The target is an EthD domain-containing protein from Actinomycetes.

Target sequence: MYDIVVIYRRPADPGAFDRYYRETHVPLVLAIPELVEFIWNKVDSTDPDAPYVIARLTYPDAETAGRASNSPEGLTCSADVANFGQAGSVAYGSERQPVAGR

Starting nanobody, numbered sequentially along the chain: EVQLVESGGGLVQPGGSLRLSCAASGVTSDNYIMGWFRQAPGKGREFVATHERKGTTYRTNYADSVKGRFTISRDNAGNSVYLQMNSLRAEDTAVYYCLFNVSPPGNPFNVTFYWGQGTQVTVSS

Co-folded model of the target and the binder:
């Protein structure tokens, strides 16, 4: 499994961020081909310098994640970040390291 | 640093044609995507077409709304892309933005998006 982790900085208006993300961005992400799983987490911190949201997109492997990210749907999602992620964001690809017995 | 120069926009009647150009400078990778998004008044940016390069392998993608009418192509050097827009409709009226997206070989997801300043396309009778 291969995970793309997207980390968003705290926005000026968290309520507006959440509404846009849930109502507009999430449907765009779910349209990405070959996506296995998508979750987004609200970071449990009041520190203004802490990340605000951490999202994880799961694919079968790195090649599939790359192909999906560069698809029309994937590029549309990346371009959409300009509409809600103005405070900043960063994305990392990460290879899942399984732990035996868990 | 990648810089993008767009050209070819204008005013055209329905059923007409335009050819957009986007020249990229500062490109140092043979793994990238170039293409076009558009933004109509009061709307978000919409995917139009892309030309992906992976070494010597090339792939194109189109939005359903433009398939069969628009054609994306590149010059032999791969530093410029063109969008041939045929059978234009009023709904194609928008600012067209060239995009350039680089995925470094060691981290295909730490992508950098570069956008042109946009070129206006107006389809009006």
């Amino acid at each position: 499994m291969y995970d793309i982790v997207v980390i968003y900085r705290r926005p000026a208006d968290p309520g507006a961020f959440d509404r846009y993300y849930r109502e507009t961005h999430v449907p765009l992400v779910l349209a990405i081909p070959e996506l296995v799983e998508f979750i987004w987490n609200k970071v449990d911190s009041t520190d203004p310098d802490a990340p605000y949201v951490i999202a994880r997109l799961t694919y079968p492997d790195a090649e599939t994640a790359g192909r999906a990210s560069n698809s029309p749907e994937g590029l549309t999602c990346s371009a959409d970040v300009a509409n809600f992620g103005q405070a900043g964001s960063v994305a990392y690809g990460s290879e899942r390291q399984p732990v035996a017995g868990r | 640093e990648v810089q993008l120069v767009e050209s070819g926009g204008g005013l055209v009647q329905p059923g007409g044609s335009l050819r957009l150009s986007c020249a990229a400078s500062g490109v140092t990778s043979d793994n990238y995507i170039m293409g076009w998004f558009r933004q109509a008044p009061g709307k978000g940016r919409e995917f139009v077409a892309t030309h992906e390069r992976k070494g010597t392998t090339y792939r194109t993608n189109y939005a359903d709304s433009v398939k069969g009418r628009f054609t994306i192509s590149r010059d032999n050097a791969g530093n410029s892309v063109y969008l041939q827009m045929n059978s234009l409709r009023a709904e194609d009226t928008a600012v067209y933005y060239c995009l350039f997206n680089v995925s470094p070989p060691g981290n295909p997801f730490n992508v950098t998006f570069y956008w042109g300043q946009g070129t206006q396309v107006t389809v009006s009778s």

Every structure and effect on binding described here comes from computation rather than experiment.

## Step 1: N101R+F109S

With N101R+F109S, both in CDR3, the nanobody is predicted to bind more tightly. Asn101 only grazed the target, whereas the longer Arg101 hydrogen-bonds to target Asn70, Ser78 and the backbone of Ser69. Ser109 gives up the phenylalanine's broad packing, including that on target Tyr2, Ile4 and Gly93. The pose shifts, and binder Ser103 and Pro108 pick up contacts. Arginine's bonds plausibly drive the gain, though neither change is tested alone. This design becomes the parent.

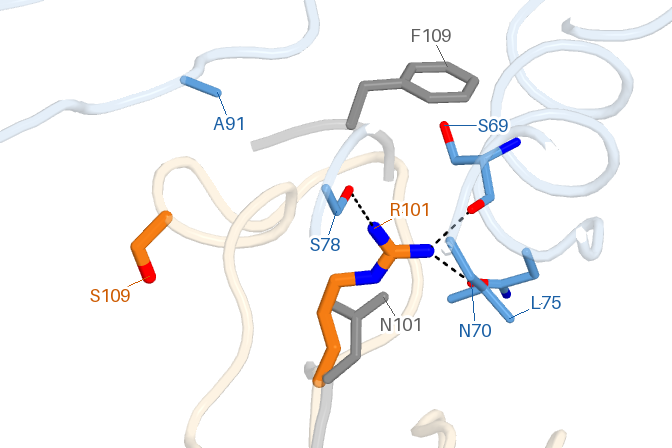
N101R+F109S near target Ser69, Asn70, Ser78 and Ala91, with the old binder laid onto the new pose, old side chains gray, new ones orange and target residues blue. Here and below, any dashes link polar atoms that lie close in one sampled model; the discussion ignores those that don't recur across predictions.

## Step 2: R101Y+S103L

The CDR3 changes R101Y+S103L make predicted binding much weaker. In the parent, Arg101 and Ser103 both hydrogen-bond to target Asn70. Tyrosine lacks arginine's multiple donors and leucine's side chain has none, so this polar patch may go unsatisfied. The variant has no reliable pose in which to check that, and the parent stays.

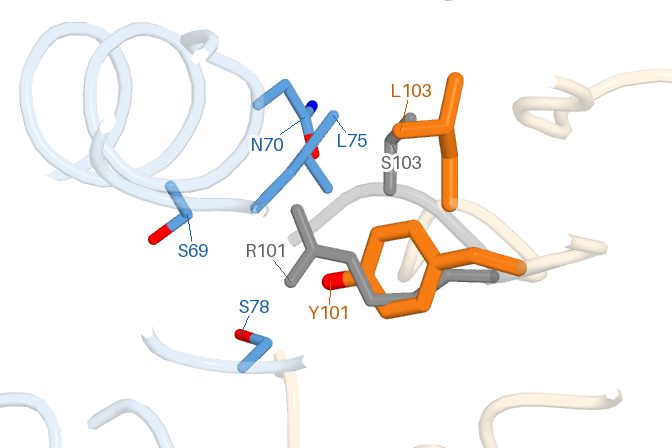
R101Y+S103L with target Ser69, Asn70, Leu75 and Ser78.

## Step 3: F113H

F113H, late in CDR3, is predicted to destabilize the complex. Phe113 lies against target Leu75, Ser78 and Ala79, all helical residues. Histidine is smaller and more polar, but its placement is uncertain in this variant, so contacts cannot explain the loss. The parent keeps Phe113.

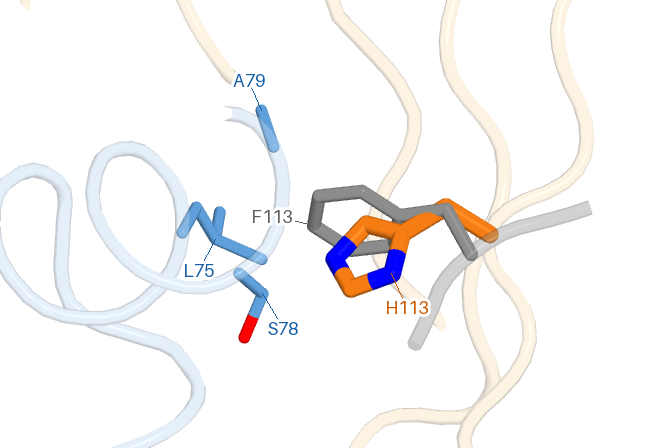
F113H beside target Leu75, Ser78 and Ala79.

## Step 4: P105K

Predicted binding is essentially unchanged by P105K in CDR3. Pro105 only brushes target Tyr2, and lysine finds no lasting partner, as might be expected at the rim of an interface. Binder Arg101 loses its bond to target Ser78 and binder Pro108 leaves target Tyr92, with little net effect. The change is not kept.

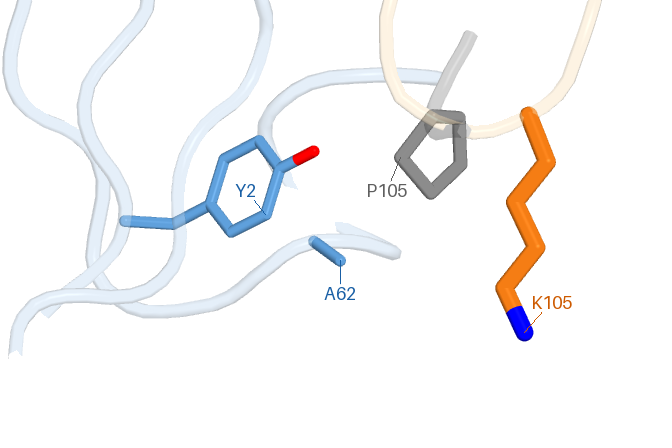
P105K near target Tyr2 and Ala62.

## Step 5: R101Y+P104N

The variant with R101Y+P104N, both in CDR3, is predicted to bind more weakly. Pro104 makes only light contact with target Gly66, Ser69 and Asn70, although its ring may stiffen the loop. No dependable pose emerges. Losing Arg101's hydrogen bonds is the suspect shared with step 2, but the second change clouds both comparisons. The parent is retained.

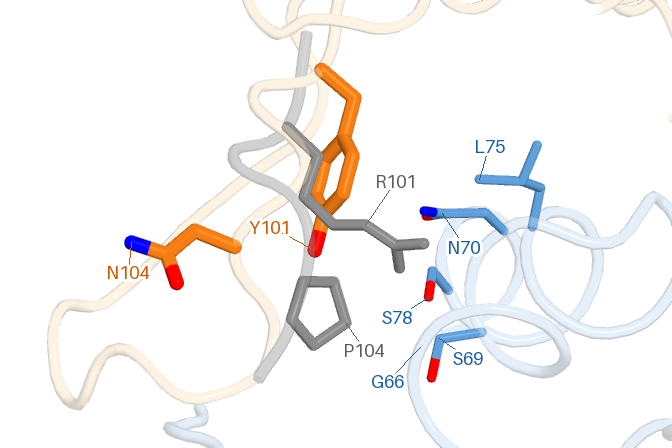
R101Y+P104N with target Gly66, Ser69, Asn70 and Ser78.

## Step 6: R101G+G106D

Predicted binding is weaker with the CDR3 pair R101G+G106D. Glycine removes the side chain that reached target Ser69, Asn70 and Ser78. Aspartate adds charge and restricts the backbone where Gly106 merely skimmed target Tyr2. Either could matter, and the pose is too uncertain to separate them. Neither is kept.

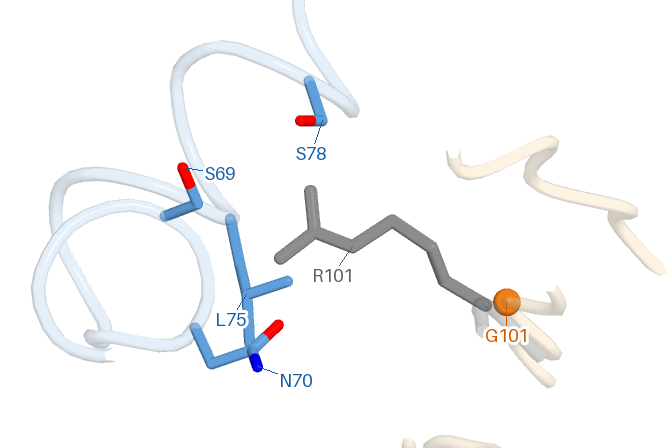
R101G with target Ser69, Asn70, Leu75 and Ser78.

## Step 7: S109Y

S109Y in CDR3 is predicted to stabilize the complex greatly. Serine hardly reached target Ala91. Tyrosine packs between the target's strand residues Tyr2, Ile4, Ala91 and Gly93 and its helical Ser69, and hydrogen-bonds to the backbone of Gly66. A broad ring probably fills space that serine left empty.

The pose shifts, bringing binder Asn107 onto target Tyr92 and the Ala91 backbone, and binder Asn110 onto target Val90. Arg101 loses its bonds to target Ser69 and Ser78, a cost apparently outweighed. This is the new parent.

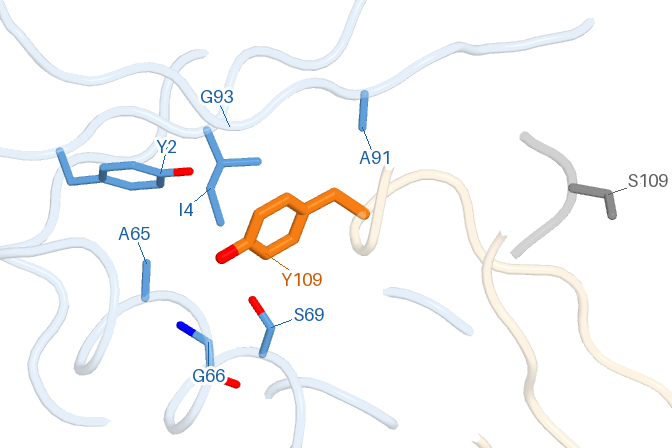
S109Y among target Tyr2, Ile4, Gly66, Ser69, Ala91 and Gly93, with the old binder laid onto the new pose.

## Step 8: Y109R+N110F

Y109R+N110F, at adjacent CDR3 positions, is predicted to bind far more weakly. Arg109 makes no steady contact in place of the ring's packing, perhaps because a flexible, charged chain suits this largely nonpolar site poorly. Phe110 only grazes target Tyr92, whereas Asn110 packed on Val90 and bonded to the Ala91 backbone. The pose moves and binder Asn107 also loses its hold. The parent stands.

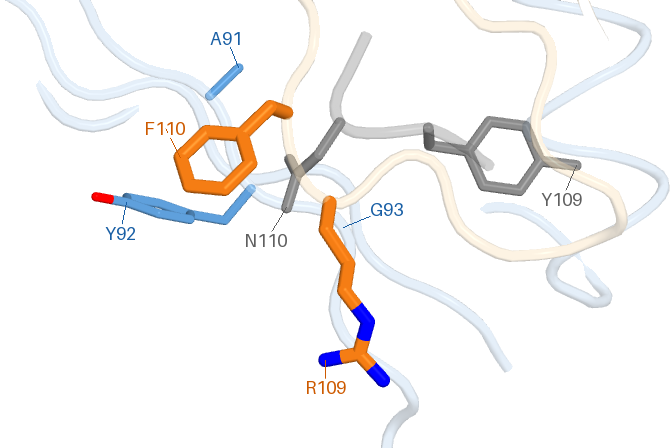
Y109R+N110F near target Ala91, Tyr92 and Gly93, with the old binder laid onto the new pose.

## Step 9: T50S+F113H

Predicted binding is stronger with T50S in CDR2 and F113H in CDR3. His113 keeps the phenylalanine's packing on target Ser78 and Ala79, and its ring nitrogens allow hydrogen bonds to Ser78 and the Ala79 backbone. Ser50, a methyl group smaller than threonine, largely withdraws from target Leu75, while binder Leu99 now packs there. Arg101 regains its bonds to target Ser69 and Ser78.

F113H was unfavorable in step 3, so its effect seems to depend on context, perhaps Ser50 or the pose that came with Tyr109. Both changes enter the parent.

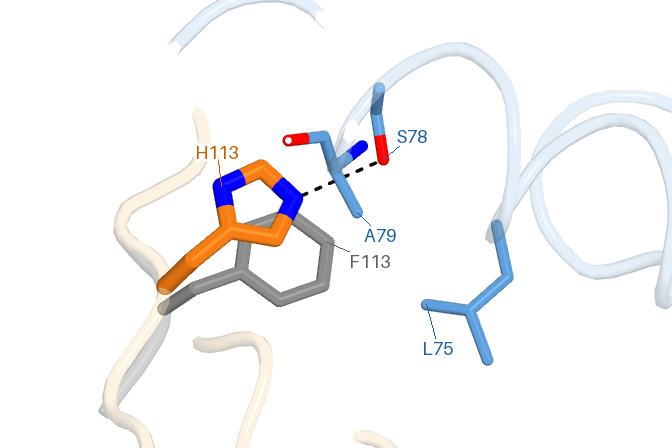
F113H against target Leu75, Ser78 and Ala79.

## Step 10: V111I

V111I in CDR3 is predicted to destabilize the complex severely. Valine and isoleucine alike make only marginal contact with target Ser78, so direct contacts do not explain it. Nearby, binder Tyr109 loses its packing on target Ala65 and Gly66, and binder Asn110 leaves target Val90. The extra carbon may distort the loop that positions them. Val111 stays.

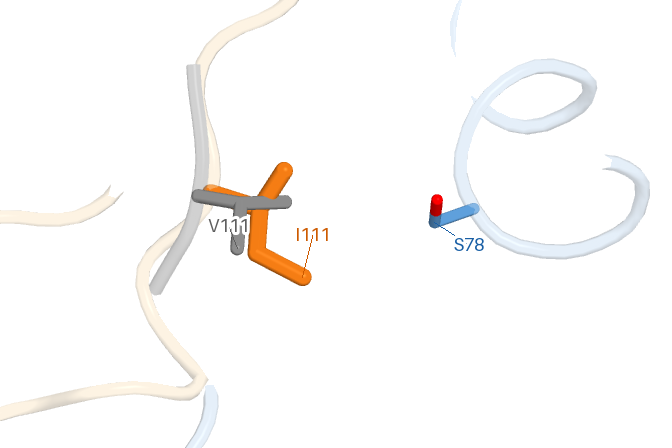
V111I near target Ser78.

## Step 11: L99R

With L99R, at the base of CDR3, predicted binding is much weaker. Leu99 rests on target Leu75, a match of two hydrophobic side chains. Arginine would bring bulk and charge to that spot, a likely mismatch, although the variant yields no trustworthy pose. The parent keeps leucine.

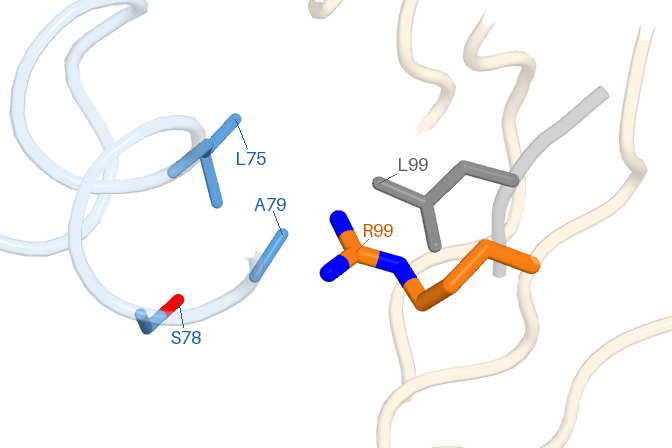
L99R with target Leu75, Ser78 and Ala79.

## Step 12: R101K

The nanobody is predicted to bind more weakly with R101K in CDR3. Lysine preserves the charge, the packing on target Leu75 and the bonds to Asn70 and the Ser69 backbone, but misses Ser78. Binder Leu99 also leaves target Leu75, and His113 loses its bond to the target Ala79 backbone. Arginine's wide guanidinium group seems to span partners that a single amino group cannot, and Arg101 is retained.

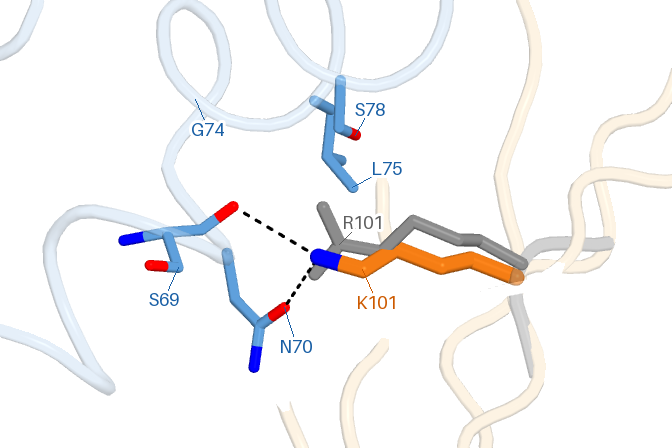
R101K among target Ser69, Asn70, Leu75 and Ser78.

## Step 13: Y109F

Y109F in CDR3 leaves predicted binding about the same. Without the hydroxyl, the bond to the target Gly66 backbone and the contact with Ala91 disappear, but the ring keeps its other packing. Binder Arg101 gains a further bond to target Ser69. The ring therefore appears to supply most of this position's value. The parent keeps Tyr109.

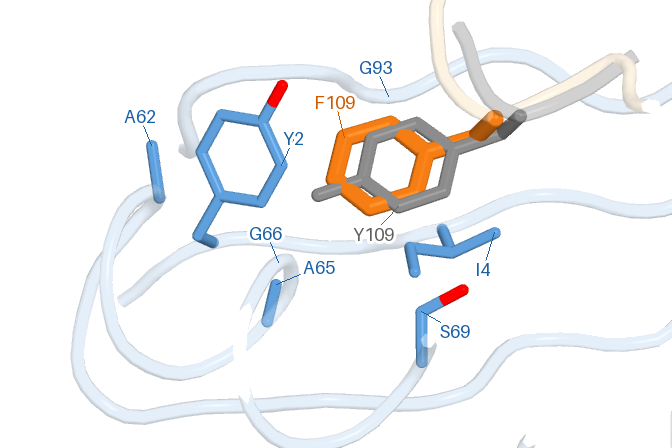
Y109F among target Tyr2, Ile4, Ala65, Gly66, Ser69 and Gly93.

## Step 14: Y109L

Predicted binding is far weaker with Y109L at the same CDR3 position. Leucine reaches only target Ile4, where tyrosine spanned from strands to helix, and binder His113 loses its bond to the target Ala79 backbone. Set beside step 13, this suggests that hydrophobicity is not enough and that the site needs a large, flat ring. The change is dropped.

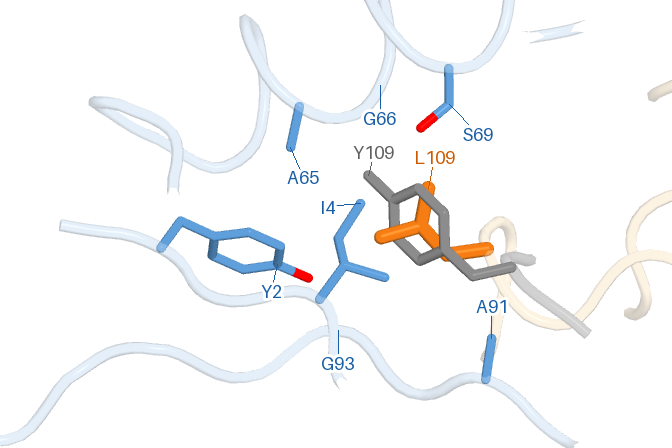
Y109L with target Tyr2, Ile4, Gly66, Ser69 and Ala91.

## Step 15: L99H+N110K

Together, the CDR3 changes L99H+N110K are predicted to destabilize the complex. The more polar His99 scarcely meets target Leu75. Lys110 only brushes target Ala91, losing asparagine's backbone bond there and its packing on Val90. Binder Phe47 also leaves target Leu75, and Arg101 loses its bonds to target Ser69 and Ser78. Both changes remove contacts, so the loss cannot be assigned to one. The parent is unchanged.

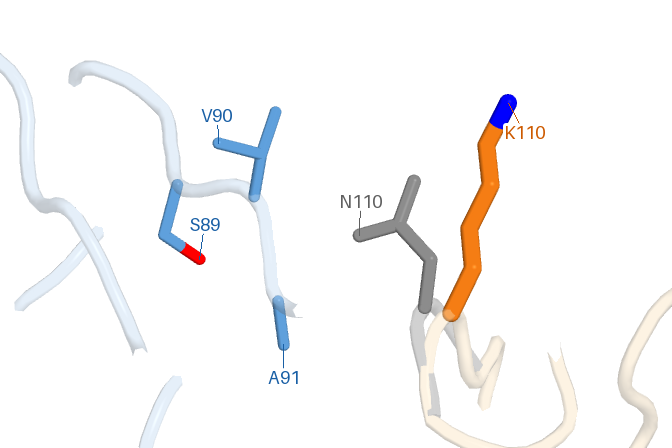
N110K near target Ser89, Val90 and Ala91.

## Step 16: R101K+N107F

R101K+N107F, both in CDR3, is predicted to bind much more weakly. Lys101 again misses target Ser78, and now Leu75 too. Phe107 packs on target Ile4, giving up asparagine's contact with Tyr92 and bond to the Ala91 backbone, while binder Tyr109 loses touch with target Ala65 and Gly66. R101K alone cost less on this parent, so N107F probably adds to the loss, perhaps by crowding Tyr109. Neither is adopted.

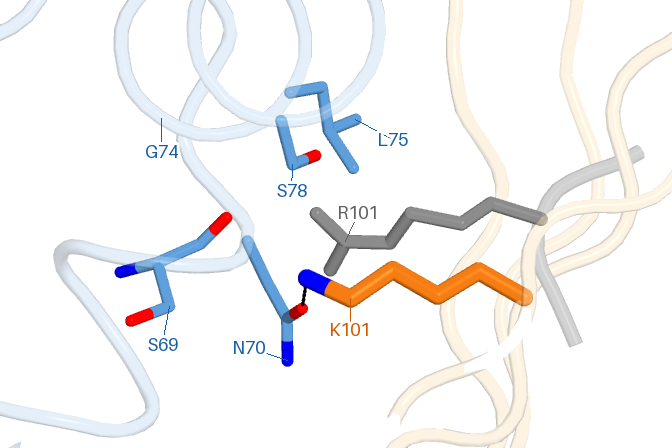
R101K with target Ser69, Asn70, Leu75 and Ser78.

## Step 17: Y109F+H113F

Predicted binding is weaker with Y109F+H113F in CDR3. Phe109 packs as in step 13. Phe113 still lies on target Ser78 and Ala79 but cannot make histidine's hydrogen bonds. Binder Leu99 also leaves target Leu75, and Arg101 loses its bond to target Ser78. Since Y109F alone was neutral, H113F is the likely cause, which supports histidine in this setting. The parent is kept.

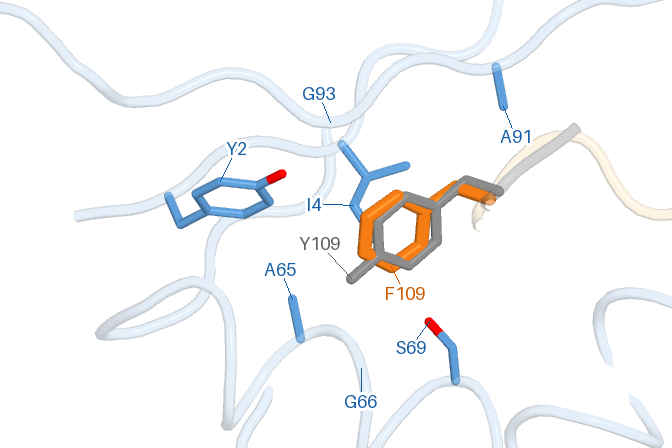
Y109F among target Tyr2, Ile4, Ala65, Gly66, Ser69 and Gly93.

## What the target favors

The best design comes from step 9 and carries T50S+N101R+F109Y+F113H relative to the start. It has a confidently modelled interface and is predicted to bind much more tightly than the starting nanobody.

Final sequence: EVQLVESGGGLVQPGGSLRLSCAASGVTSDNYIMGWFRQAPGKGREFVASHERKGTTYRTNYADSVKGRFTISRDNAGNSVYLQMNSLRAEDTAVYYCLFRVSPPGNPYNVTHYWGQGTQVTVSS

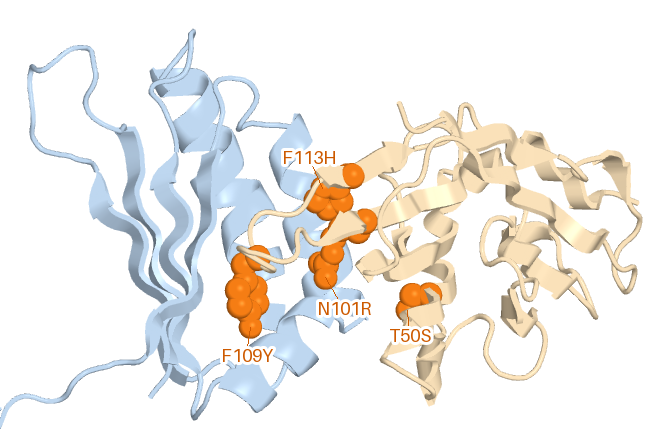
The whole final complex, with the target pale blue, the binder pale orange and side chains that differ from the start as orange spheres.

The predictions favor an aromatic ring at binder position 109, tyrosine or phenylalanine, between the target's strand residues Tyr2, Ile4 and Gly93 and its helical Ala65, Gly66 and Ser69. They favor arginine at 101 to link target Ser69, Asn70 and Ser78. Histidine at 113 suits target Ser78 and Ala79, though it is favored only with Ser50 and Tyr109 present.

Target Leu75 appears to want nonpolar neighbors, supplied by binder Leu99 and the framework's Phe37 and Phe47. Along the target strand from Val90 to Tyr92, the models favor small polar residues such as binder Asn107 and Asn110, though these were only replaced alongside other changes.

The predictions argue against arginine at 99, replacing Arg101 even with lysine, losing the ring at 109 and bulky residues at 107 or 110. They also disfavor enlarging Val111, which hardly meets the target but seems to hold its CDR3 neighbors in place.